User: What chemical problem does this site on 8-oxo-dGTP diphosphatase pose?

Expert: Its helices and loops mix aromatic and aliphatic groups with charged side chains and exposed backbone. A binder must cover the greasy parts without leaving polar groups buried and unpaired. All structures and binding outcomes here come from computation, not experiment.

User: These are the sequences.

Target: MTDRIVVVGAALYDDGRLLAARRSAPEELAGRWELPGGKVEPGERGEDALVRELREELGVEAEPLARVPGEFDLGRGYVMRVWRARLLAGEPKPLEDHDELRWLGPGDLWTVDWLPGDIPAIHALTES

Starting minibinder, our first reference: SIEALMVKTFEAVLKRYAPGNAELAEKAQRVFKAYRPKVLASDDPGEQRRLIEQMRQEMLAAVQ

What does Leu14→Lys do in the binder's first helix?

Expert: Predicted affinity falls. Leu14 rests against the target's Trp110, Ile119 and His123, whereas the lysine candidate cannot be placed reliably. A charge probably suits this largely nonpolar patch poorly.

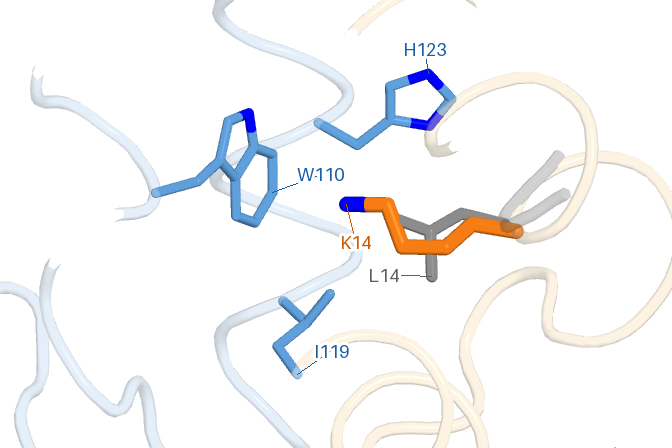
Leu14→Lys overlaid on the reference pose near target Trp110, Ile119 and His123, with the old side chain gray, the new orange and target residues blue. Each close-up shows one of several predicted models, with close polar atoms joined by dashes; the discussion ignores those that don't recur across predictions.

User: And next door, Lys15→Glu?

Expert: This is predicted to be neutral, so the reference stays. Both side chains touch target His123, but a salt bridge to target Glu127 becomes a pairing of like charges. That bridge apparently contributes little.

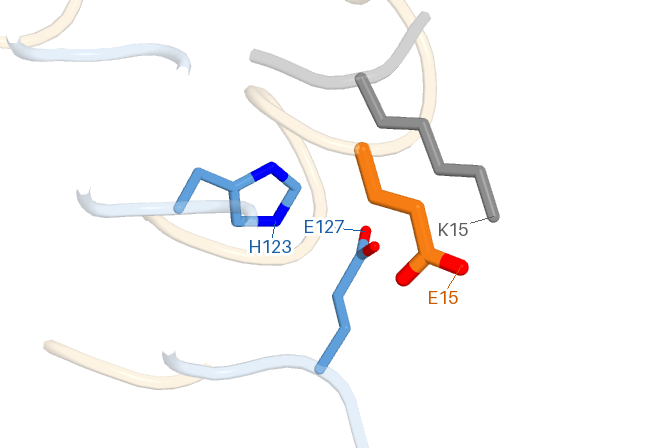
Lys15→Glu beside target His123 and Glu127.

User: What about Val7→Ile, earlier in that helix?

Expert: It is predicted to improve binding and becomes the reference. Valine only grazes target Trp110, while the longer isoleucine reaches target Gly107, plausibly covering loop surface that glycine leaves open. The binder's Lys33 meanwhile loses its packing against target Asp113.

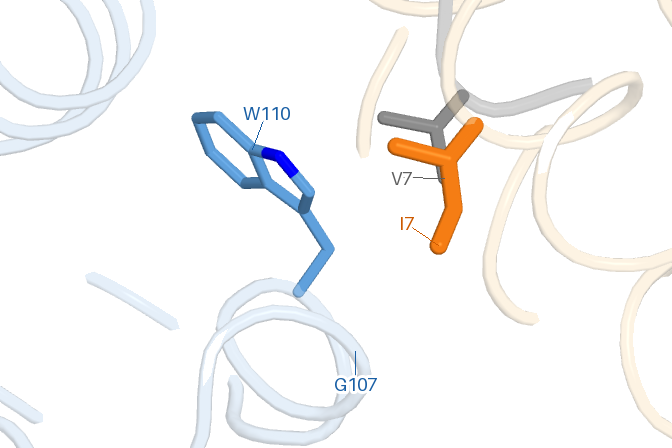
Val7→Ile with target Gly107 and Trp110.

User: How does Phe10→Trp fare?

Expert: Predicted binding is far weaker. Phe10, in the first helix, lies against target Trp110, and the candidate has no dependable bound arrangement. The larger ring may not fit.

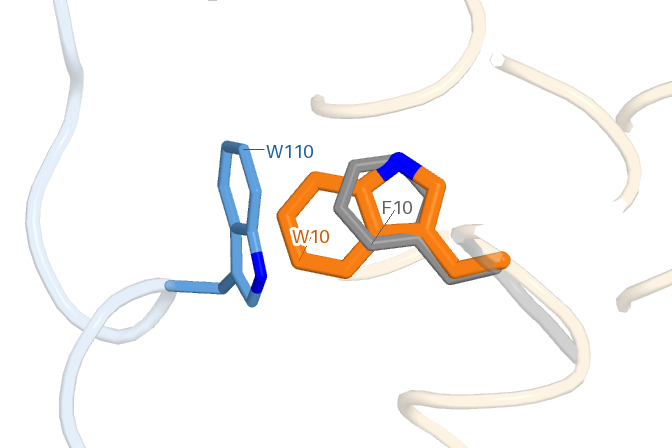
Phe10→Trp overlaid on the reference pose beside target Trp110.

User: And Leu14→Ile/Lys15→Tyr together?

Expert: Predicted affinity falls sharply. The reference has Leu14 on the target's nonpolar patch and Lys15 against target His123, but this candidate's placement is uncertain. Isoleucine's branching near the backbone or tyrosine's bulk could be responsible.

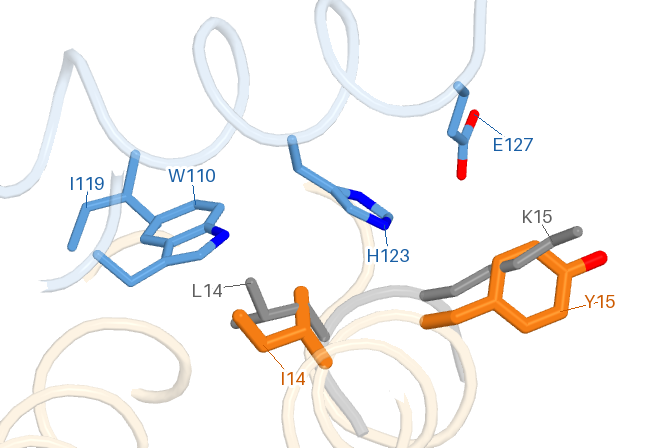
Leu14→Ile/Lys15→Tyr with target Trp110, Ile119, His123 and Glu127.

User: What happens with Phe10→Leu/Glu11→Arg?

Expert: The pair is predicted to be strongly deleterious, and no trustworthy complex emerges. It removes the ring lying against target Trp110 and the neighboring glutamate that hydrogen-bonds to that tryptophan and touches target His123 and Thr126. Either loss could matter.

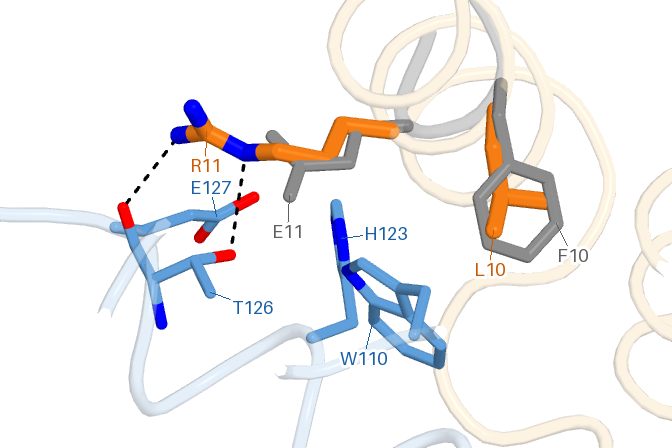
Phe10→Leu/Glu11→Arg with target Trp110, His123, Thr126 and Glu127.

User: In the second helix, what does Glu26→His do?

Expert: Predicted affinity rises, making this the reference. Histidine gives up a salt bridge to target Arg32, keeps contact with target Pro116 and adds target Ile119. A ring may suit these nonpolar neighbors better than a carboxylate. Elsewhere, binder Gln29 gains contact with target Trp110, and binder Lys15 eases away from target His123.

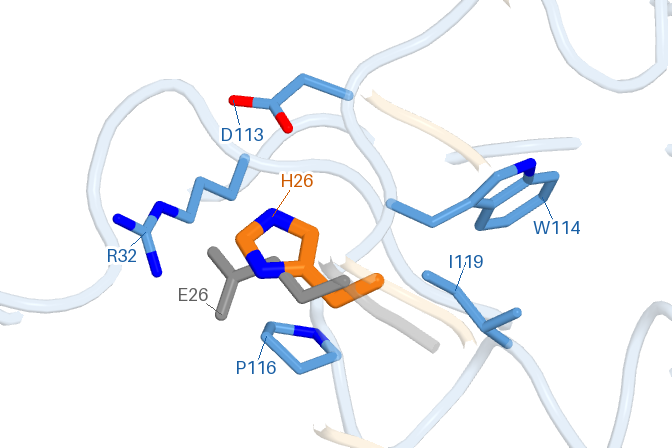
Glu26→His with target Arg32, Pro116 and Ile119.

User: And Ala22→Asn, a turn earlier?

Expert: It is predicted to diminish binding greatly. Alanine nestles against target Pro116 and Pro120, while asparagine only brushes target Leu29 and Pro116. The binder shifts, and its Phe10 and Glu11 lose their interactions with target Trp110. Space here seems tight.

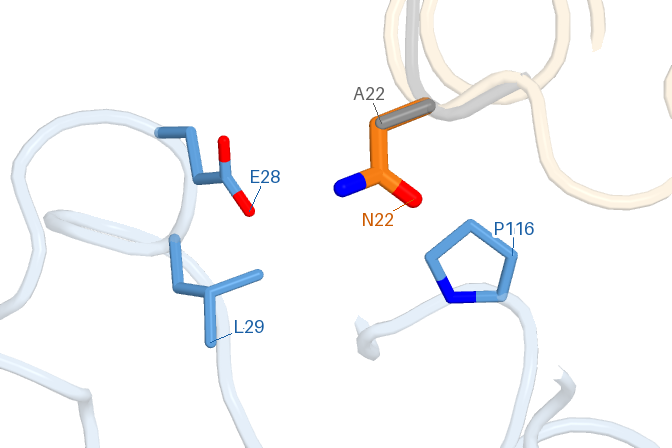
Ala22→Asn near target Glu28, Leu29 and Pro116, with the old binder overlaid on the new pose.

User: What about Ala22→Tyr?

Expert: Predicted binding is again much weaker, this time without a credible placement. Both replacements are larger than alanine, suggesting that the target's prolines leave room for little beyond a methyl group.

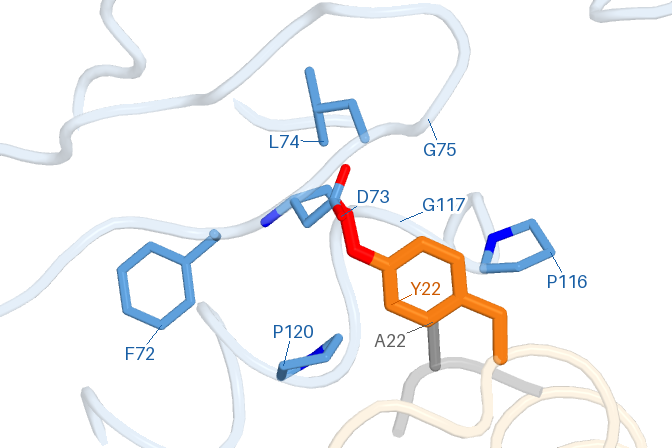
Ala22→Tyr with target Phe72, Leu74, Pro116 and Pro120.

User: How about Lys15→Arg/Lys33→Leu, one in each helix?

Expert: Together they are predicted to boost binding, and both enter the reference. By now, both lysines merely skim the target. Arg15 forms a salt bridge with target Glu127, and Leu33 settles against target Thr111 and Asp113, although binder Glu11 loses a backbone hydrogen bond with target His123. Either pairing charges or covering the loop could explain the gain.

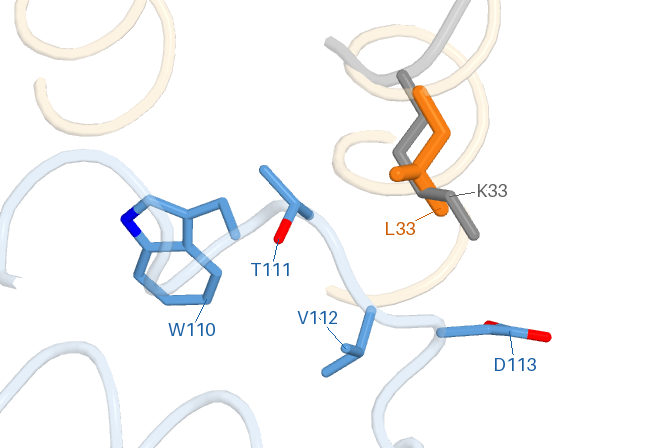
Lys33→Leu beside target Trp110, Thr111, Val112 and Asp113.

User: And Gln29→His, in the second helix?

Expert: This is predicted to be beneficial and is carried forward. Glutamine hydrogen-bonds to the backbone of target Trp110 and Val112. Histidine keeps the Trp110 bond, still touches target Trp110 and Ile119, and adds target Trp114. Its ring seems to combine useful packing with hydrogen bonding.

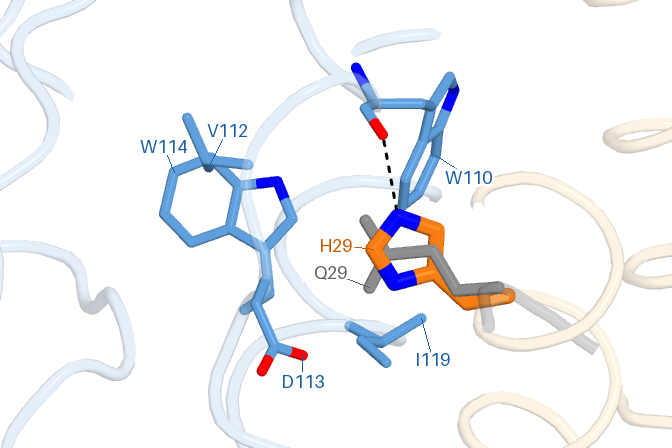
Gln29→His with target Trp110, Val112, Trp114 and Ile119.

User: What does Glu11→Phe do?

Expert: Predicted affinity drops steeply. Phenylalanine touches target Trp110, His123 and Thr126 but cannot make glutamate's hydrogen bond to Trp110. The binder's Ile7, Leu14 and His29 also lose contacts. A polar partner appears more valuable here than nonpolar bulk.

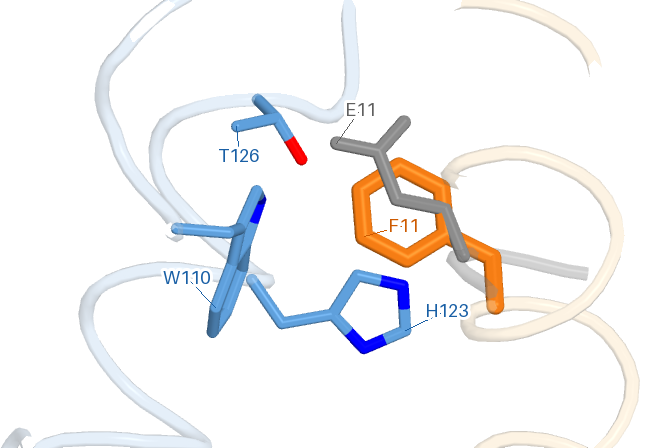
Glu11→Phe with target Trp110, His123 and Thr126.

User: What of His29→Phe/Phe32→Met in the second helix?

Expert: They are predicted to impair binding severely. Phe29 retains histidine's neighbors and adds target Asp113, but loses the hydrogen bond to the target backbone. Met32 touches target Trp110, as phenylalanine does. The binder's Ile7, Leu14 and Leu33 lose contacts too. The missing bond is a plausible cause, but so is the missing ring at position 32.

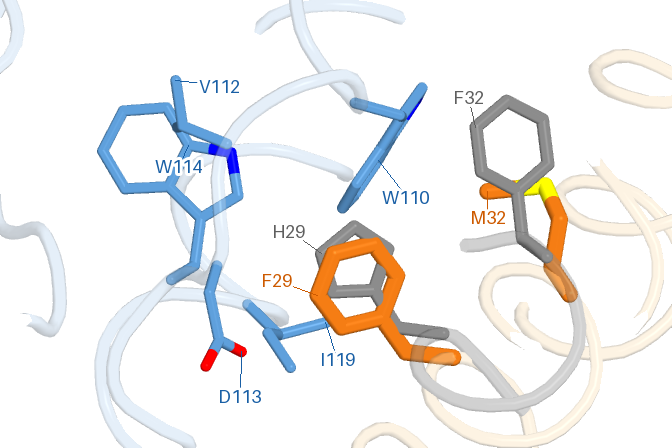
His29→Phe/Phe32→Met with target Trp110, Asp113, Trp114 and Ile119.

User: And Leu14→Asn/Leu33→Met?

Expert: Predicted binding is far weaker. Asn14 hydrogen-bonds to target His123 but gives up target Trp110, while Met33 trades target Thr111 for Val112. Binder His29 also loses target Trp114. Uncovering Trp110 may be costly, though the substitutions cannot be separated.

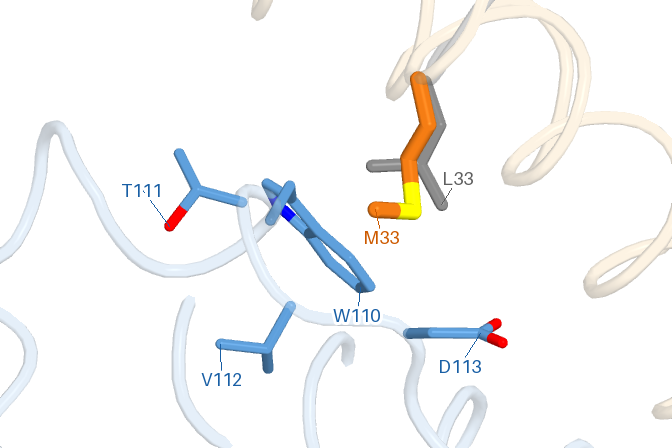
Leu33→Met with target Trp110, Thr111, Val112 and Asp113.

User: What about Leu14→Glu alone?

Expert: It is predicted to be highly deleterious. Glutamate likewise hydrogen-bonds to target His123 and leaves target Trp110. Binder His26 gains a hydrogen bond to target Asp113, while binder Glu11 and His29 lose contacts. The new polar bonds apparently cannot replace leucine's packing.

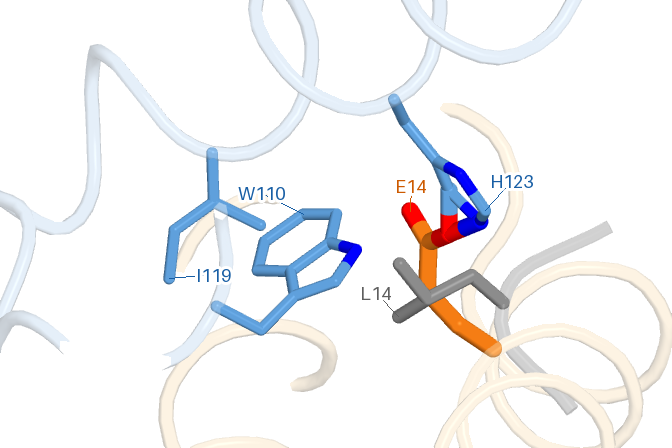
Leu14→Glu with target Trp110, Ile119 and His123.

User: And Leu14→Phe?

Expert: Predicted affinity falls a long way. The ring meets target Ile119, Pro120 and His123 but misses Trp110, and the binder's Ile7, Glu11 and Ala22 lose their contacts with target Gly107, Thr126 and Pro120, respectively. Shape seems to matter as well as hydrophobicity.

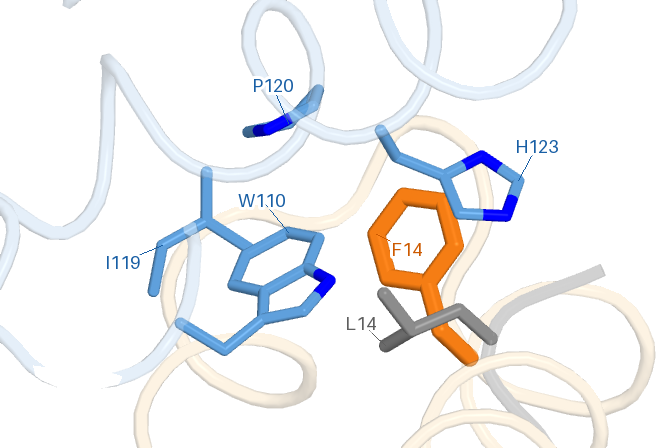
Leu14→Phe with target Trp110, Ile119, Pro120 and His123.

User: How does Leu14→Arg fare?

Expert: It is predicted to diminish binding drastically, leaving the binder's position unresolved. Like lysine, arginine probably brings too much length and charge to leucine's spot between target Trp110 and His123.

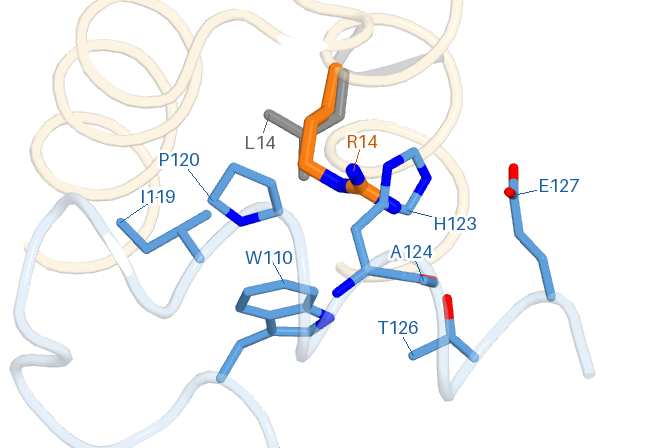
Leu14→Arg overlaid on the reference pose near target Trp110, Ile119, His123 and Glu127.

User: Which design comes out best overall?

Expert: The reference carrying Val7→Ile/Lys15→Arg/Glu26→His/Gln29→His/Lys33→Leu. Its predicted binding is far stronger than the starting design's, and its interface is modelled with confidence.

Final sequence: SIEALMIKTFEAVLRRYAPGNAELAHKAHRVFLAYRPKVLASDDPGEQRRLIEQMRQEMLAAVQ

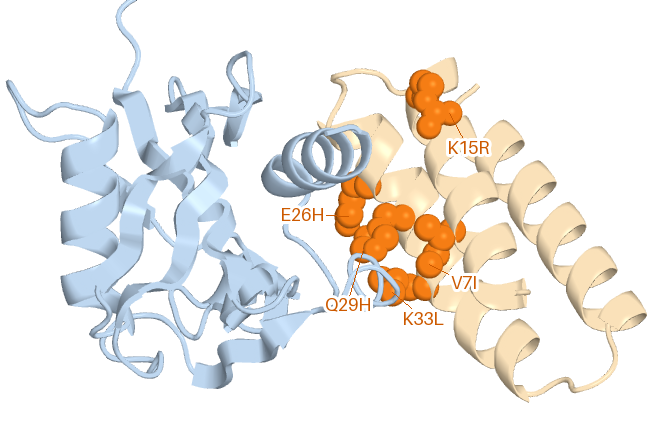
The final complex, with the target pale blue, the binder pale orange and side chains that differ from the start as orange spheres.

User: So what does this target want from a binder?

Expert: The predictions favor surrounding target Trp110 from both helices. On the binder, that means Phe10 and Leu14 for fitted nonpolar contact, Glu11 for a hydrogen bond, and His29 for a ring that also bonds to the target backbone. Binder Phe32 joins them, though it is never varied alone.

Around that core, they favor isoleucine at binder position 7 to reach target Gly107, a small residue at 22 beside target Pro120, and histidine at 26 against target Pro116 and Ile119. Leu33 covers the target loop, but shares its predicted gain with Arg15, whose salt bridge is absent from the final model. Position 15 tolerates charge reversal.

They disfavor charge or an aromatic ring at binder position 14, tryptophan at 10, larger residues at 22, and trading the hydrogen bond at 11, and possibly at 29, for nonpolar bulk.